Q: The target is the putative autolysin regulatory protein ArpU, and the binder is a nanobody.

Target sequence: MQLLREVDFKQTRCNARDVLKNFRRLERMAGRSLIDIKSPIITDMPKAPKHGNKAEDAIIQMMDIEAERDAILAALMALSLISRQILYYSFCVPDSFSNYRISREVGYSERSIQRMKSEALIEFAEAYKHGRIIAYK

Starting nanobody: QVQLVESGGGLVRTGGSLRLSCAASGSSSKFPGMKWYRQAPGLQREWIATIDNDGKTHYASSVEGRFTGSRENEETVYLYLNNLEPEDTAVYYCEVLDFQTMKFYWGQGTQVTVSS

In silico complex, binder last:
Amino acid sequence: MQLLREVDFKQTRCNARDVLKNFRRLERMAGRSLIDIKSPIITDMPKAPKHGNKAEDAIIQMMDIEAERDAILAALMALSLISRQILYYSFCVPDSFSNYRISREVGYSERSIQRMKSEALIEFAEAYKHGRIIAYK
Amino acid sequence: QVQLVESGGGLVRTGGSLRLSCAASGSSSKFPGMKWYRQAPGLQREWIATIDNDGKTHYASSVEGRFTGSRENEETVYLYLNNLEPEDTAVYYCEVLDFQTMKFYWGQGTQVTVSS
């Protein structure tokens, strides 16, 4: 039964890391002009009618970028202040902080940071989009 | 309540320089860093720089090499604008993400006008 399926914690943490690391990319893209987001639109027509739709597609893509950024922030809000700081510094800043630097920012040992990070990733996965990224064996 | 005040804007000639400053207040707040954006008339807001808590900086390609950010303390950052060009004309804003609320806060902005 699906209600009895075992959570794959390792894969769930990987999924959470990927989502959090995407925040940094989303932040860069949200701050850039729309011309830096260049993806062709595939329509039902095989011809290249995409010239007139690129501006609309860029606006839609920007709205999706901002919504995903906000979803990550909302999930982080469900965590303790310390856990938010650990995950944000680990994955969301442009250059990830080392465990040493994080330990100085939050006042815990590097070993504690690794343990707390592992636990916080599961909590993030539980909060993010109603558990959408939780993996099962 | 987090409040941000930008200052240091003004009118300069092409090739000129300005120093912008941003001061955050809201005494129990924690921020991961402070960001600079600008908005020219009729355009969307553009990210230009990030200054983290240790003063490490990141720049958009449009301003890298000309603009330099620095951090005075946890609540105050500067943005040095050098070799200004008319396309740098915009209102410059700073932004923080507050860890206590997970919300973004902005100031009223400071106008930079670069004449040819």

Where do they meet?

A: The site is mostly helical, with hydrophobic target residues such as L73, Y88 and Y89 among charged ones such as E27, R84 and R101. All structures and binding effects here are computed, not measured. Numbering is sequential along each chain, not an antibody scheme.

Q: Call the best design so far the parent sequence. If it carried L97→K and F104→E, would binding get stronger?

A: No, it is predicted to weaken greatly. In the parent sequence, both CDR3 residues touch target L73, with L97 also against target Y88 and F104 against target R69. The variant has no reliable pose, perhaps because charges suit this hydrophobic patch poorly.

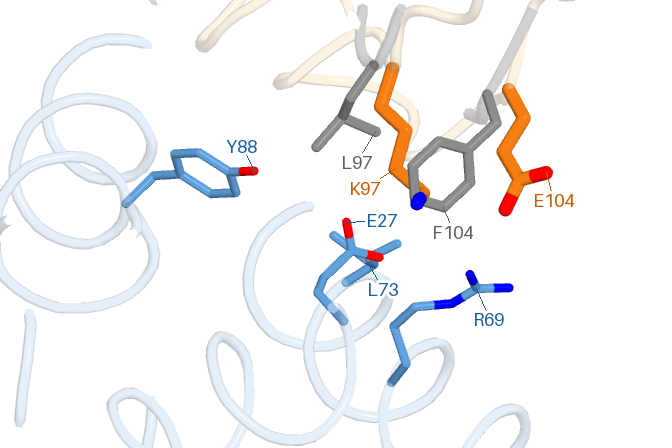
L97→K and F104→E overlaid on the parent pose near target E27, R69, L73 and Y88, with old side chains gray, new ones orange and target residues blue. Each close-up shows one of several predicted models, with close polar atoms joined by dashes; a bond that most other predictions lack is treated as absent in the text.

Q: What consequence do P32→E and N53→L have?

A: Predicted binding becomes much weaker. P32 in CDR1 rests on target Y88, and N53 in CDR2 hydrogen-bonds to target Y89. Losing either contact might matter, but the variant cannot be placed with confidence.

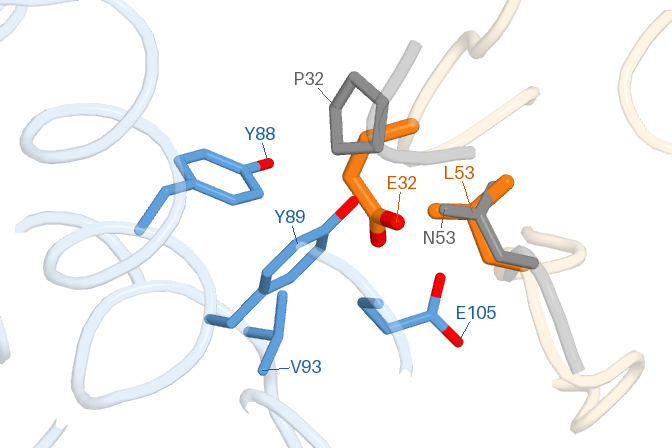
P32→E and N53→L with target Y88, Y89, V93 and E105.

Q: Does a variant with N53→S, F99→V and Q100→E outperform the parent sequence?

A: No, it is predicted to underperform badly. The swaps alter N53, which bonds to target Y89, and F99, which lies against target Q85, Y88 and Y89, while Q100 is peripheral. With no dependable pose, the cause stays open.

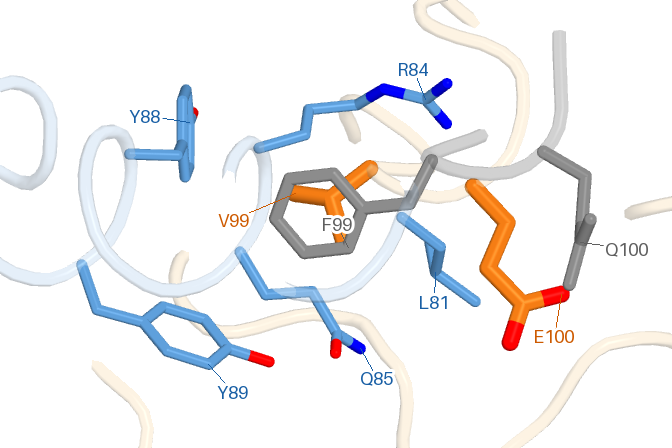
F99→V and Q100→E with target R84, Q85, Y88 and Y89.

Q: Do S28→I and T101→S compromise recognition of the target?

A: Yes, predicted recognition suffers. With either residue, binder position 28 makes no lasting contact and 101 only grazes target M77. The pose shifts, bringing framework Y37 onto target G31 and W47 onto target R28, but these contacts don't explain the loss.

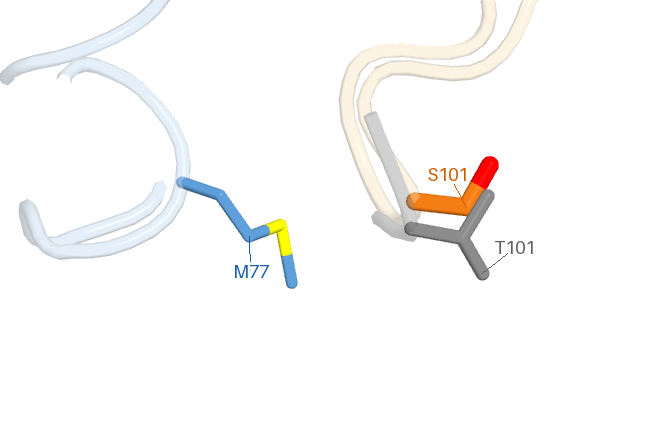
T101→S beside target M77.

Q: With N53→S, D54→M and F104→Y, would binding get stronger?

A: Yes, it is predicted to strengthen, and this becomes the parent sequence. S53 hydrogen-bonds to target E105 instead of Y89. M54 still touches target R101, giving up a salt bridge but removing a negative charge near target E105. Y104 keeps the ring's contacts with target R69 and L73 and adds a hydrogen bond to target E27. Any of these could contribute.

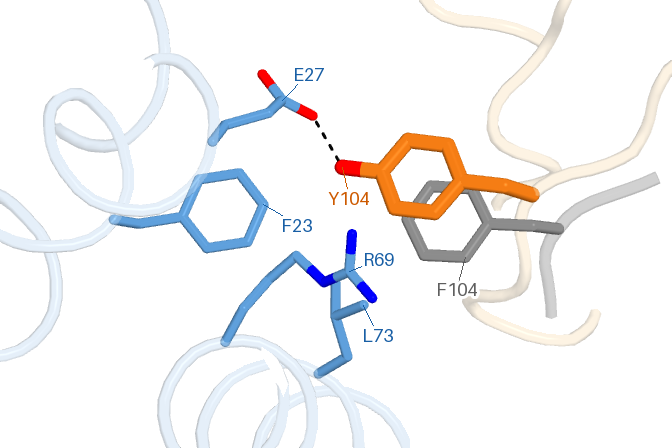
F104→Y with target F23, E27, R69 and L73.

Q: What do F99→Q and M102→Y do to binding?

A: It becomes far weaker in the prediction, with no trustworthy pose. Glutamine may poorly replace the ring against target Y88 and Y89, and tyrosine may not fit where flexible M102 nestles among target L73, L76, M77 and R84.

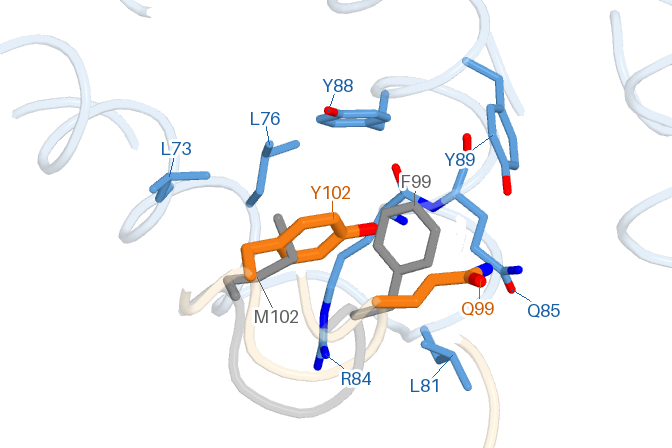
F99→Q and M102→Y overlaid on the parent pose near target L73, L76, R84, Y88 and Y89.

Q: Does the F31→L and P32→V variant beat the parent sequence?

A: No, it is predicted to fall far short. Binder position 31 loses its slight touch on target Y89, and position 32 keeps target Y88 but also loses Y89. Binder K30 gains a salt bridge to target E105, while D52 loses its own to target R101. Uncovering Y89 may be part of the cost.

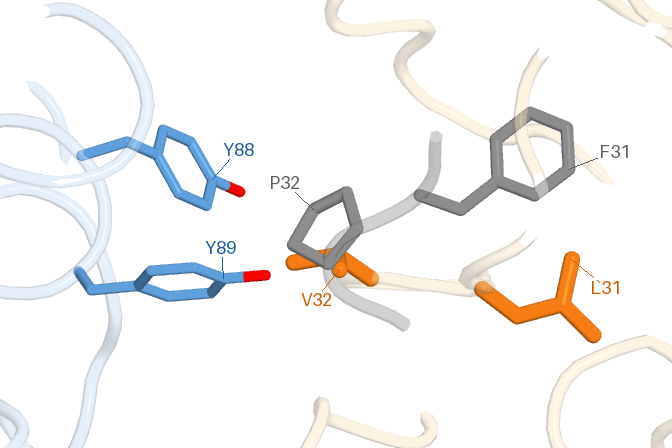
F31→L and P32→V with target Y88 and Y89.

Q: Is recognition compromised by L97→D and Y104→H?

A: Yes, severely, according to the prediction, and no clear pose emerges. Aspartate would put a charge where leucine meets target Y88, and histidine may not reproduce tyrosine's contacts with target E27, R69 and L73.

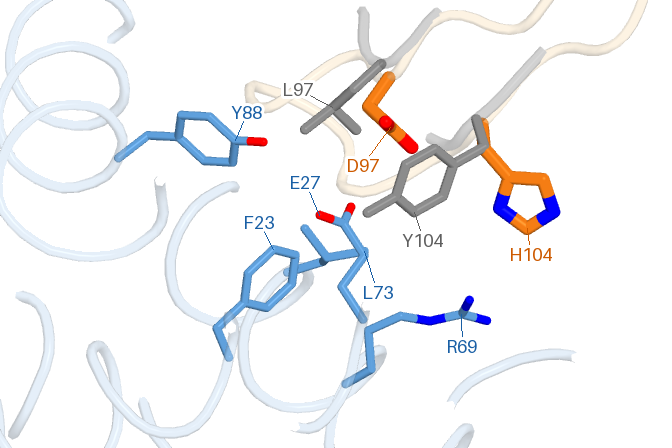
L97→D and Y104→H overlaid on the parent pose near target E27, R69, L73 and Y88.

Q: If the binder carried P32→W and F99→V, would it bind more strongly?

A: Yes, stronger binding is predicted, and both swaps join the parent sequence. Where proline touches target Y88 and Y89, the broad tryptophan spans Y89, V93, F97 and E105. The smaller V99 leaves target Y89 and sits against R84, Q85 and Y88, possibly making room. The pose shifts: binder T50 meets target P94, K30 pairs with target E105, and D52 loses its salt bridge to target R101.

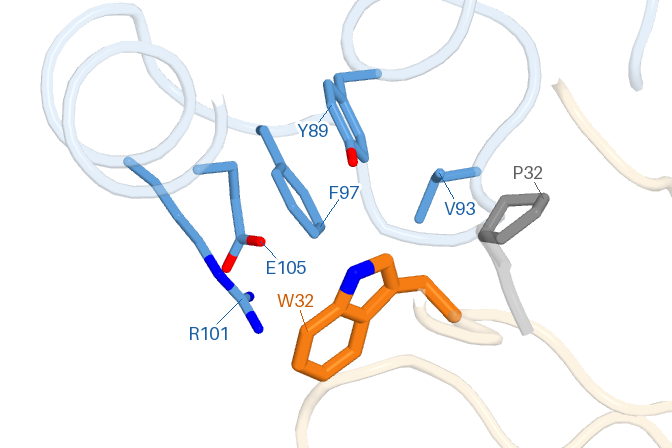
P32→W with target Y89, V93, F97 and E105, the old binder overlaid on the new pose.

Q: What follows from D52→T, V99→F and T101→S?

A: Modelled binding becomes much weaker, and the pose is uncertain. Threonine would remove a like charge near target D95, and T101 only brushes target M77. One possibility is that phenylalanine no longer fits at 99 with W32 present.

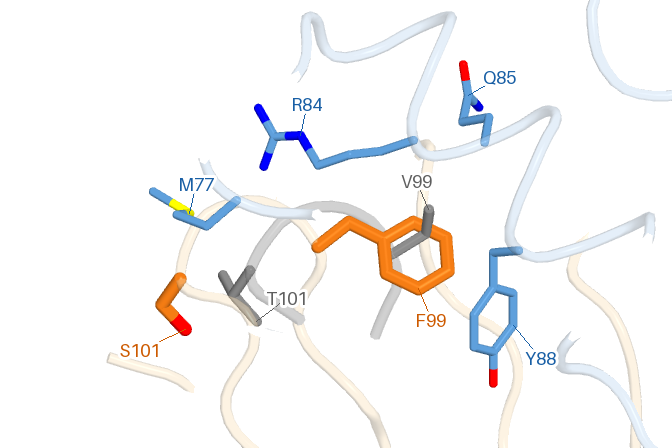
V99→F and T101→S with target M77, R84, Q85 and Y88.

Q: Does the G33→A and Q100→E variant outperform the parent sequence?

A: No, it is expected to do far worse. A33 presses on target P94, which glycine hardly reaches, and E100 gains a backbone hydrogen bond to target R84. The pose shifts, breaking backbone hydrogen bonds from binder S53 and M54 to target D95, and from L97 to target Y88. The added methyl may be what displaces it.

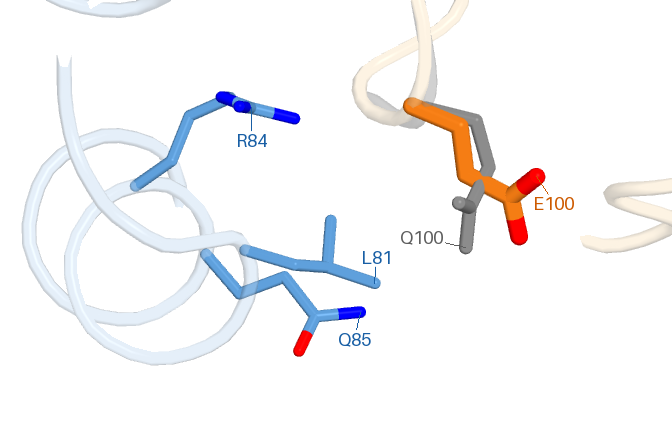
Q100→E with target L81, R84 and Q85.

Q: Do V99→F and Q100→Y impair recognition?

A: Yes, computed recognition drops sharply, leaving no convincing pose. Both swaps add bulk near target R84 and Q85. Crowding at 99 is again plausible, though neither trial restoring phenylalanine isolates it.

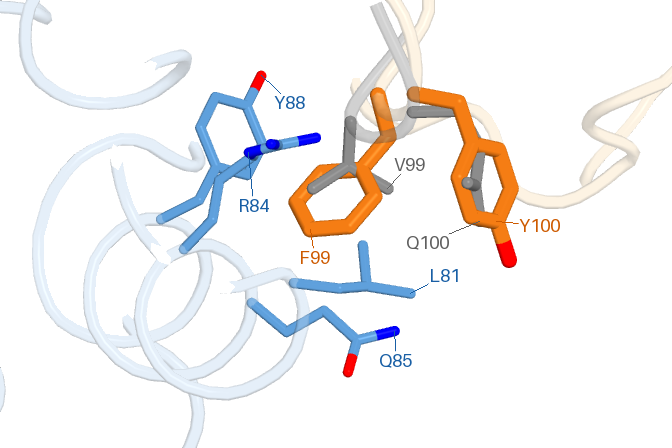
V99→F and Q100→Y with target L81, R84, Q85 and Y88.

Q: Would H58→Q and Q100→E strengthen binding?

A: Yes, predicted binding strengthens, making this the parent sequence. Neither residue at binder position 58 keeps hold of the target. Where Q100 only skims the surface, E100 makes a backbone hydrogen bond to target R84, whose positive charge may also suit it. Binder M54 loses its bond to target D95. Since Q100→E also appears in losing trials, the accompanying swaps seem to matter.

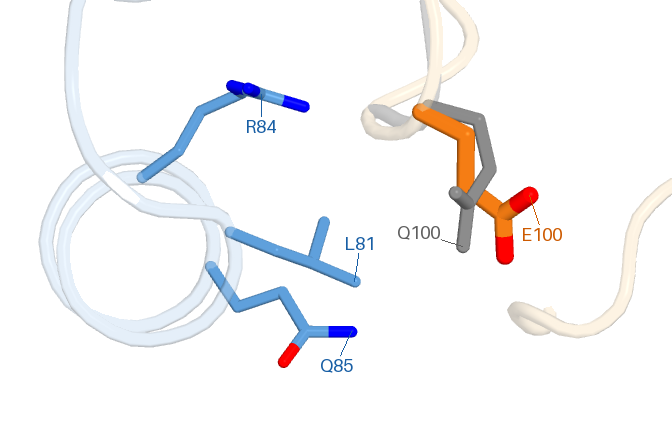
Q100→E beside target L81, R84 and Q85.

Q: What effect do L97→R, T101→Y and M102→T have?

A: Binding is predicted to become far weaker, with no settled pose. T101 is marginal, but L97 lies among target F23, L73 and Y88, and M102 against target L76, M77 and R84. A charge and a short polar side chain probably serve those surfaces poorly.

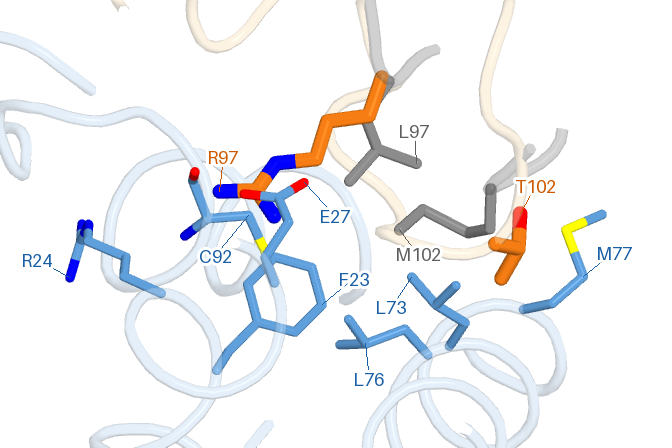
L97→R and M102→T overlaid on the parent pose near target F23, L73, L76 and M77.

Q: Does a variant with K35→R, D52→L and L97→I do better than the parent sequence?

A: No, it is predicted to do much worse, and its placement is unresolved. In the parent sequence, K35 forms a salt bridge with target E27, and D52 touches target P94 and D95. Arginine keeps the charge at 35 and isoleucine the hydrophobicity at 97, so shape may matter, or D52→L may be responsible.

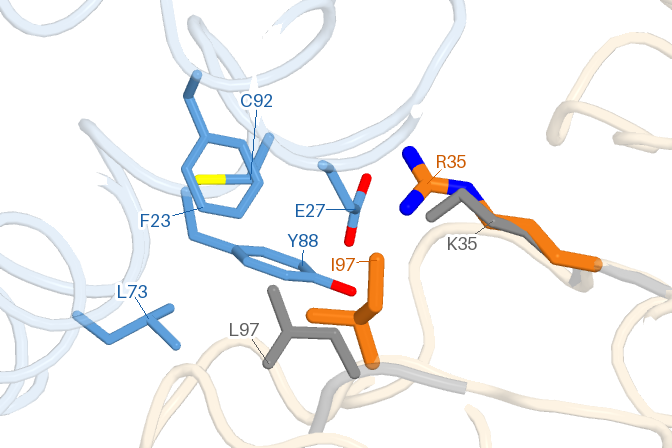
K35→R and L97→I overlaid on the parent pose near target F23, E27, L73 and Y88.

Q: Which design is best overall?

A: The one carrying P32→W, N53→S, D54→M, H58→Q, F99→V, Q100→E and F104→Y. It has a confidently modelled interface and is predicted to bind far better than the start.

Final nanobody: QVQLVESGGGLVRTGGSLRLSCAASGSSSKFWGMKWYRQAPGLQREWIATIDSMGKTQYASSVEGRFTGSRENEETVYLYLNNLEPEDTAVYYCEVLDVETMKYYWGQGTQVTVSS

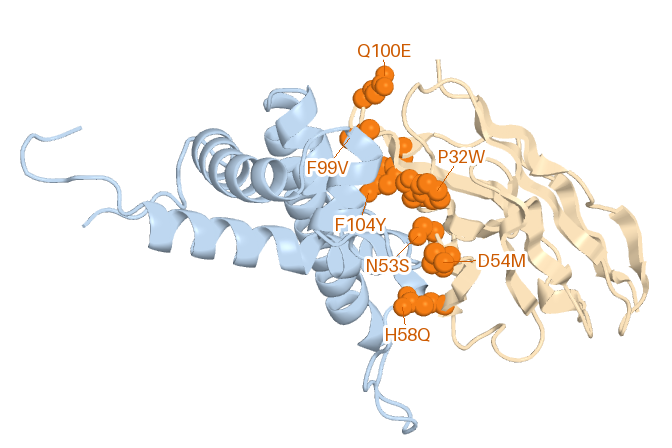
The final complex, with the target pale blue, the binder pale orange and side chains that differ from the start as orange spheres.

Q: What does this target want from a binder?

A: The predictions favor a hydrophobic CDR3 core: L97 against target F23, L73 and Y88, and M102 against target L76 and M77. They favor a large aromatic at 32 over target Y89 and F97, paired with compact V99. Around these sit polar partners: K35 and Y104 for target E27, S53 for target D95 and R101, and E100 for target R84.

They disfavor charge at binder position 97, replacing M102 with tyrosine or threonine, enlarging G33, and phenylalanine at 99 alongside W32. Every trial combines swaps, so each of these preferences is an inference.